User: The target is tRNA (cytidine(56)-2'-O)-methyltransferase from Haloarcula marismortui.

Target sequence: MKDSPQVTVLRLGHRPGRDERMTTHVGLTARALGADKVVLANAARNQADTVIDITDRFGGPFDVASTEEPKRLIRDFEGRVVHLTMYGEPVQEVEADVREANTAEPLLVVVGAEKVPFEVYEHADWNVGVTNQPHSEVASLAVFLDRLFEGRELDREWENPDRVVVPQETGKRVVDPDEE

Starting minibinder: GEEEELRRTFRELLAELFAVLRGHGQDEAVREVEEILEKYSSLSARAKKVFRLAFKVIRLNPGNPKLREELKAVLKKFADLINAIDDYLARQAN

This is the structural model for those sequences.
Amino acid sequence: MKDSPQVTVLRLGHRPGRDERMTTHVGLTARALGADKVVLANAARNQADTVIDITDRFGGPFDVASTEEPKRLIRDFEGRVVHLTMYGEPVQEVEADVREANTAEPLLVVVGAEKVPFEVYEHADWNVGVTNQPHSEVASLAVFLDRLFEGRELDREWENPDRVVVPQETGKRVVDPDEE
Amino acid sequence: GEEEELRRTFRELLAELFAVLRGHGQDEAVREVEEILEKYSSLSARAKKVFRLAFKVIRLNPGNPKLREELKAVLKKFADLINAIDDYLARQAN
């Protein structure tokens, strides 16, 4: 969020042919719900390009990066680390501590582990479950970010958009912001 | 077979976990583990819920680095076990 310590989302891994929709939705959800950056696996180039294209069309700021070394990124991160996993502590029990830490420090939010990645669990300052039930990493990310920002992200204004969605009671309206 | 080996590994790790918890006076955590074992019968559910509980104990005891280090050593083995259980179950599903 603007004027706050940075919030970065990292998706661990990407399996071509299996993860395309999930990886794209992680990136788009991170953007739409108040994160400042997403880091994706290098194998997810097409998904990264989609998020970049959406940012160009509907505005930013939002940064998209890639990594071949996600565990090194986690280890070297200068800030606090949240790992989203259904095996973690309930989000409602820890969110206040995470929110307080993020007033002073950048936050890395890690999603997408295929297995229990003990190295990630060990390095994380919090291992957080958005419920203890199976569901998607996108749903976990969305709920976590909304709780982190306490809804402020829903009112975010976007910079330099090519297209603007105009809220409507019925139907939809999308305009060029330079149109009169 | 493989399922029997996974169950044996779980019992061994559970014994290690109880030793650490009791050695640090974590009697409530011991009771919570016992309740998990009574409530859930599948190896997968037991292992995952015990793993989550042990991380909760670490978080609730920030001033006890010895407890934290001993729990992390056991938890690393639990993580390997959970991954092995998931791989086994995936093979059974095709």

Reply: All structures and binding outcomes here are computed predictions, not measurements.

User: The first round makes F55V and N83Q in the binder. What happens?

Reply: The pair is expected to hurt. F55V shrinks an aromatic side chain in helix 3, and N83Q lengthens an amide in helix 4. Neither this variant nor the start can be placed reliably on the target, so contacts offer no explanation. The start remains the best design so far.

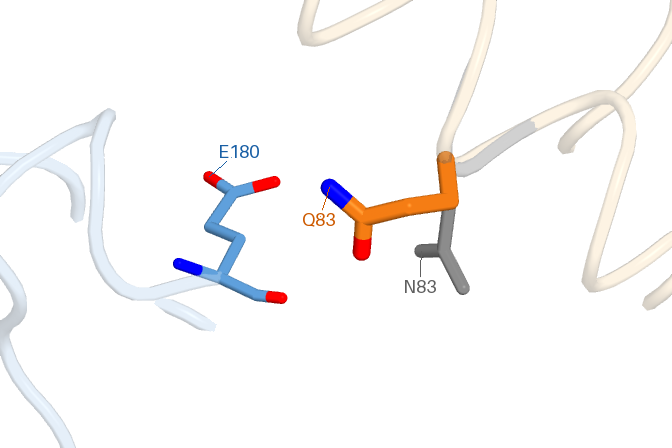
N83Q near target E180, with the old binder overlaid on the new pose, the old side chain gray, the new one orange and the target residue blue. Only one of the repeated predictions is pictured each time, with dashes for its possible hydrogen bonds; the text goes by what most predictions agree on, which may be fewer bonds.

User: What about R52A with K76R?

Reply: These are expected to help greatly, and both carry forward. The binder now has a well-defined pose, with A52 in helix 3 against target Y87 and R76 in helix 4 against target F118. Removing a long side chain at 52 may let helix 3 approach more closely, but neither substitution can be credited alone.

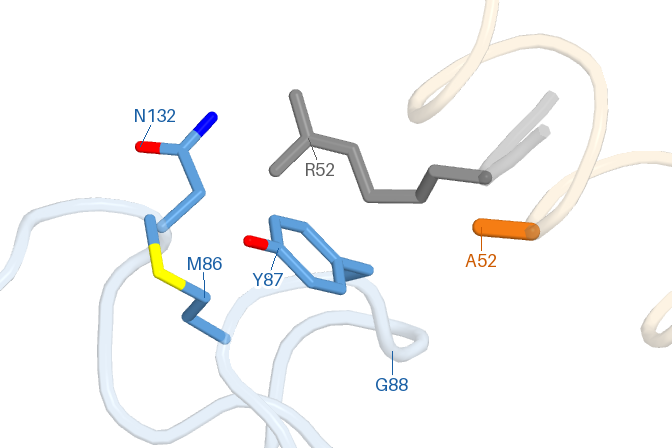
R52A beside target M86, Y87, G88 and N132.

User: How do F55W and L60E fare?

Reply: They are expected to hurt badly and are dropped. Binder F55 rests against target F118, Y121 and E122, while L60 has no consistent partner on the target. With both changed, the pose becomes uncertain. Tryptophan may be too bulky, or glutamate may disturb the binder's own fold.

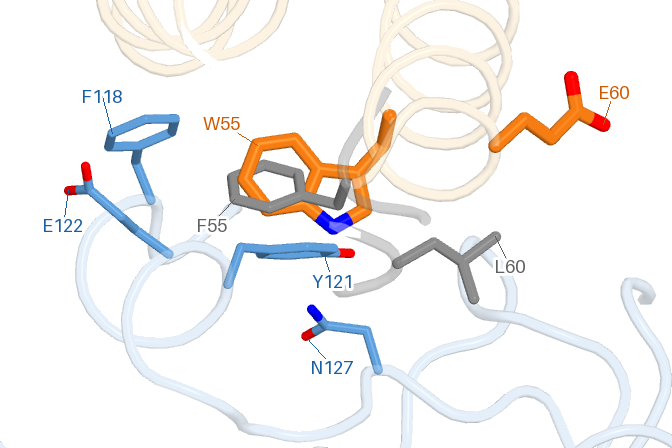
F55W and L60E with target F118, Y121, E122 and N127.

User: And F55Q alone?

Reply: This is also expected to hurt severely, so F55 stays. Again no reliable pose remains. A flexible, polar amide is probably a poor replacement for a phenyl ring against target F118 and Y121.

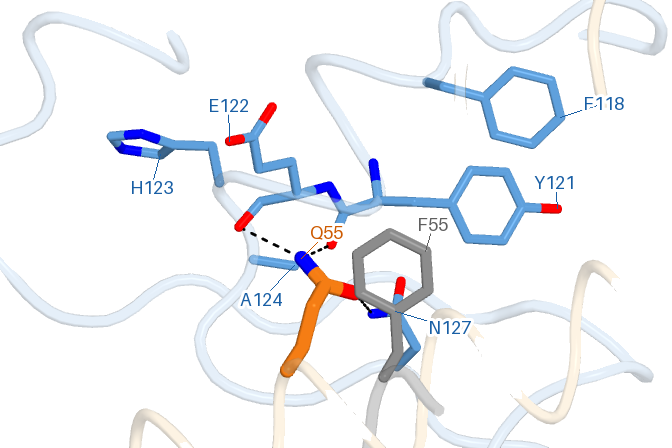
F55Q among target F118, Y121, E122 and their neighbours.

User: What does A79H do in helix 4?

Reply: It is expected to help, and joins the best design so far. Alanine touches only target F118. Histidine reaches target P117, F118 and Y121 and hydrogen-bonds to the V116 backbone, suggesting that it fills available space while satisfying a polar group. Other contacts shift too: binder F51 trades target V116 for Y87, and binder K48 gains a hydrogen bond to the backbone of target N132.

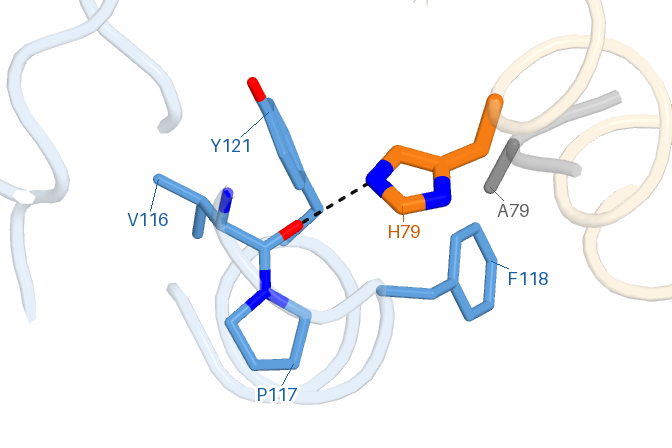
A79H with target V116, P117, F118 and Y121.

User: How about F51I in helix 3?

Reply: It is expected to hurt a great deal and is not kept. Phenylalanine spans target Y87 and Y121, whereas isoleucine reaches only Y121, probably because it is shorter and branched near the backbone. Binder K49 picks up contacts with target Y87, but these apparently cannot offset the losses, which include the hydrogen bond from binder K48.

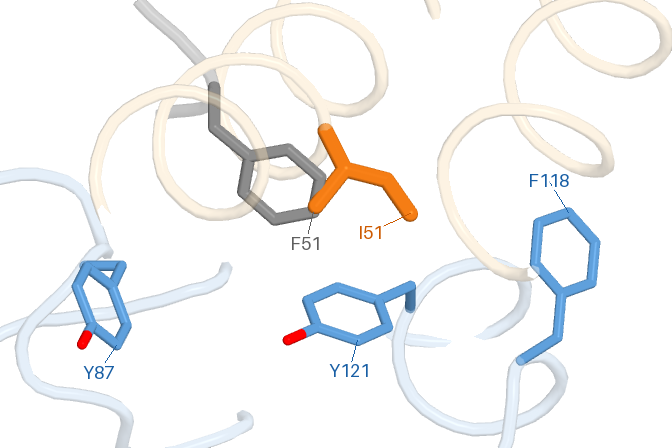
F51I with target Y87, F118 and Y121.

User: What if F51M comes with H79L?

Reply: Little change is expected, so F51 and H79 stay. M51 keeps target Y87 but loses Y121. L79 keeps target F118 and Y121 but gives up P117 and the hydrogen bond to V116. Both hydrophobic replacements seem tolerated together, although one could be masking the other's cost.

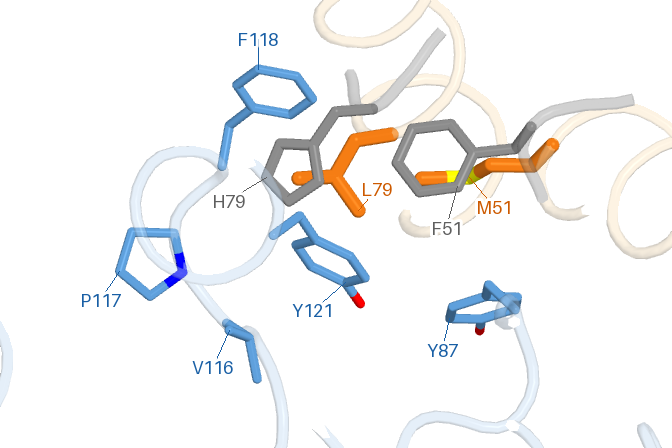
H79L and F51M with target Y87, V116, P117, F118 and Y121.

User: The next round is K48A, in helix 3. What is the result?

Reply: The substitution is expected to help and carries forward. Alanine still lies against target Y87, though it loses lysine's hydrogen bond to target N132, and binder F55 regains contact with target E122. A small side chain may fit more easily here, outweighing a bond that requires holding a flexible lysine still.

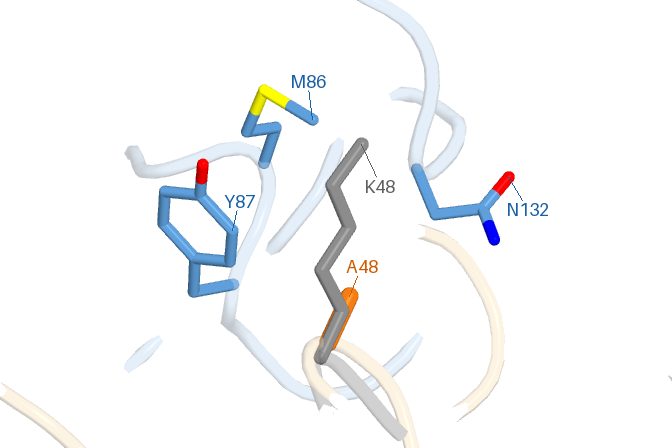
K48A near target M86, Y87 and N132.

User: What about D87Y in the binder's helix 4?

Reply: It is expected to make little difference and is set aside. Aspartate forms a salt bridge with target K115, while tyrosine finds no lasting contact. Elsewhere, a salt bridge from binder R59 to target D97 appears as one from binder R76 to target E119 disappears.

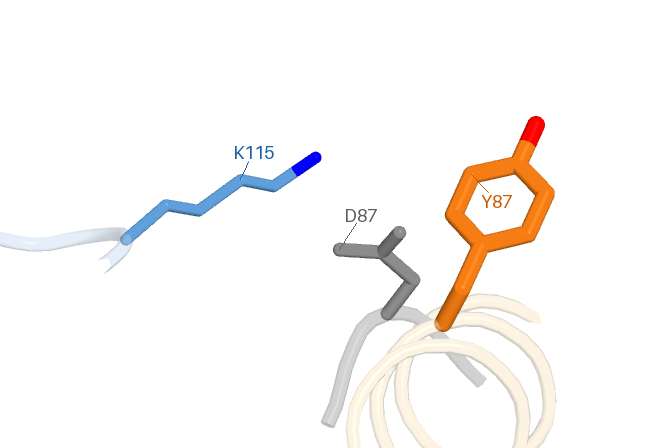
Binder D87Y beside target K115.

User: And D87Q?

Reply: Predicted binding is again about the same, so D87 remains. Glutamine only grazes target K115. Both replacements give up that salt bridge without a clear cost, suggesting that it contributes little, as is common for charge pairs exposed to water.

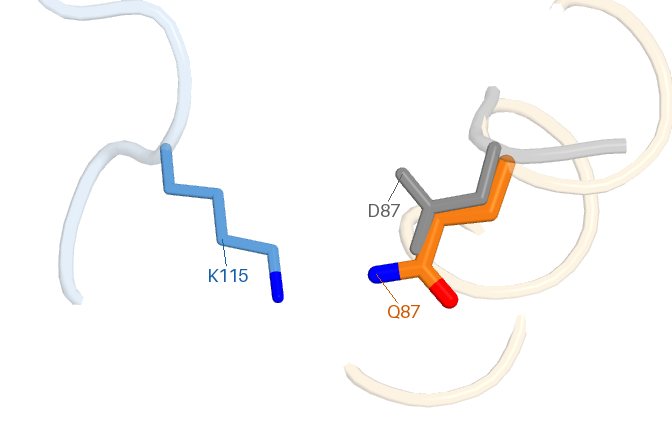
Binder D87Q beside target K115.

User: How do D27Y, S44H and D86E do together?

Reply: They are expected to help slightly, and all three are kept. Binder S44 has no regular target contact, and D86 only brushes target Y87. Their replacements, H44 and E86, each lie against that tyrosine and hydrogen-bond to it, plausibly thanks to their longer reach. Binder position 27, in helix 2, makes no stable contact either way. The individual contributions cannot be separated.

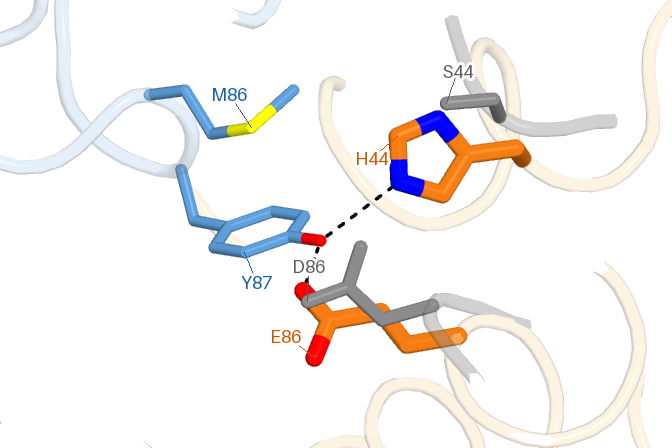
Binder D86E and S44H with target M86 and Y87.

User: What does R76H do?

Reply: This one is expected to hurt, so the best design so far keeps R76. Histidine preserves the contact with target F118 but loses arginine's salt bridges to target E119 and E122. Being shorter and mostly uncharged, it probably suits that acidic patch less well.

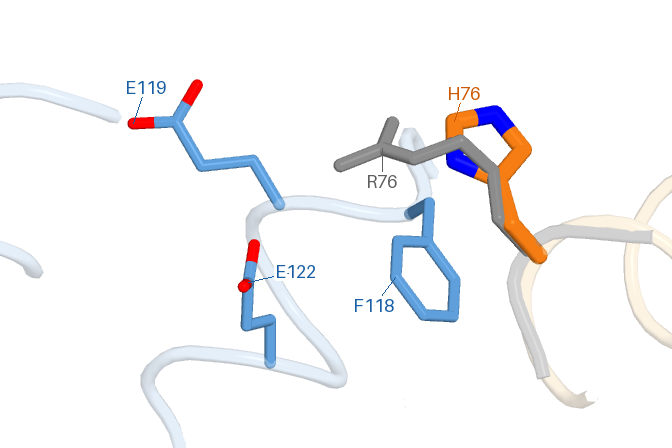
R76H with target F118, E119 and E122.

User: And F51Y?

Reply: The expected effect is neutral, and F51 stays. Tyrosine spans target Y87 and Y121 just as phenylalanine does, with no apparent benefit from its hydroxyl. Phenylalanine, tyrosine and methionine all reach target Y87 while isoleucine does not, which suggests that this contact matters most at position 51.

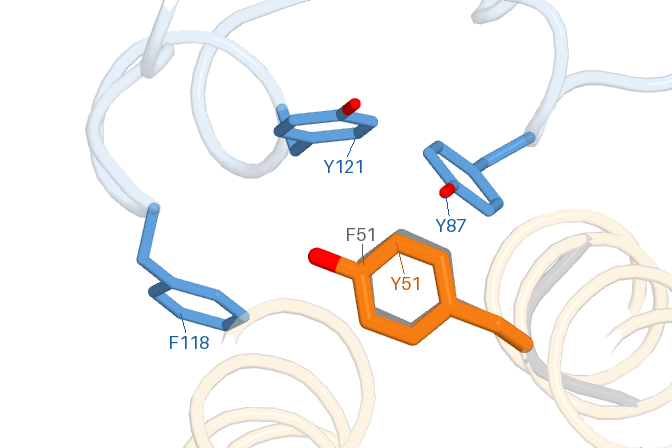
F51Y with target Y87, F118 and Y121.

User: What happens with A48G?

Reply: It is expected to help a little and is kept. Alanine sits against target Y87, whereas glycine hardly meets it, so contacts alone do not explain the gain. The trend from lysine to alanine to glycine suggests that room beside this tyrosine is useful, even though glycine usually destabilizes helices.

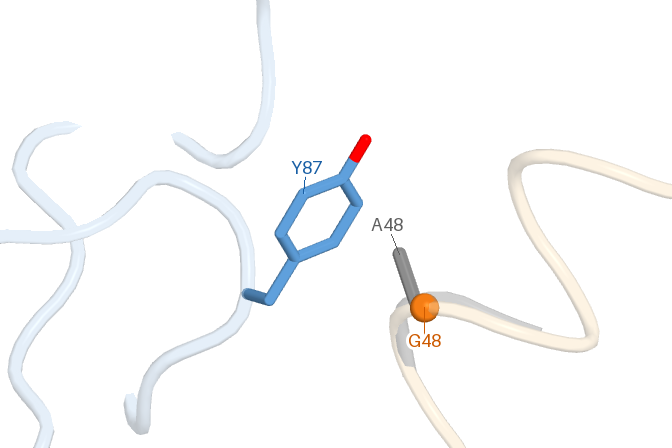
A48G beside target Y87.

User: Which design ranks highest overall?

Reply: The one carrying D27Y, S44H, K48G, R52A, K76R, A79H and D86E. It has a confidently modelled interface and is predicted to bind far better than the start.

Its sequence: GEEEELRRTFRELLAELFAVLRGHGQYEAVREVEEILEKYSSLHARAGKVFALAFKVIRLNPGNPKLREELKAVLRKFHDLINAIEDYLARQAN

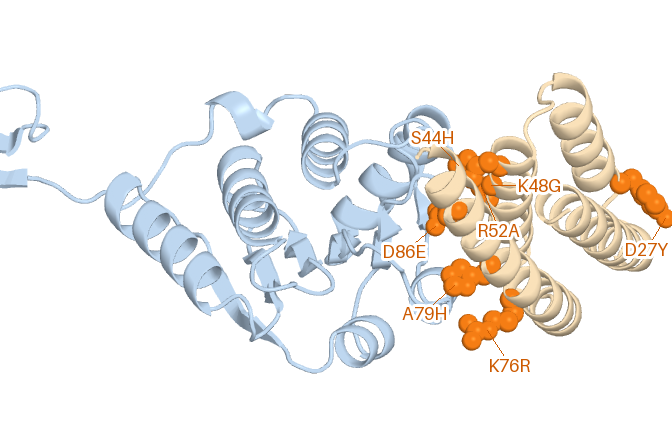
The whole final complex, with the target pale blue, the binder pale orange and side chains that differ from the start as orange spheres.

User: What does this target want from a binder?

Reply: The predictions favor covering target Y87, F118 and Y121 with binder helices 3 and 4. At the centre, they favor phenylalanine at binder position 55, phenylalanine or tyrosine at 51, and histidine over alanine at 79, with M51 and L79 tolerated as a pair. Around target Y87, they favor a very small residue at binder position 48. Binder A52 and the hydrogen-bonding H44 and E86 also appear suitable there, though each is supported only in combination.

At the rim, the predictions favor positive charges facing the target's acidic residues. Arginine ranks above histidine at binder position 76, although the final model shows it only against target F118, with salt bridges instead joining binder K72 to target E122 and binder R59 to target E89. Binder position 87 seems permissive.

They disfavor glutamine at binder position 55, isoleucine at 51 and lysine at 48. Valine and tryptophan at 55 also warrant caution, since each appears in a pair expected to hurt.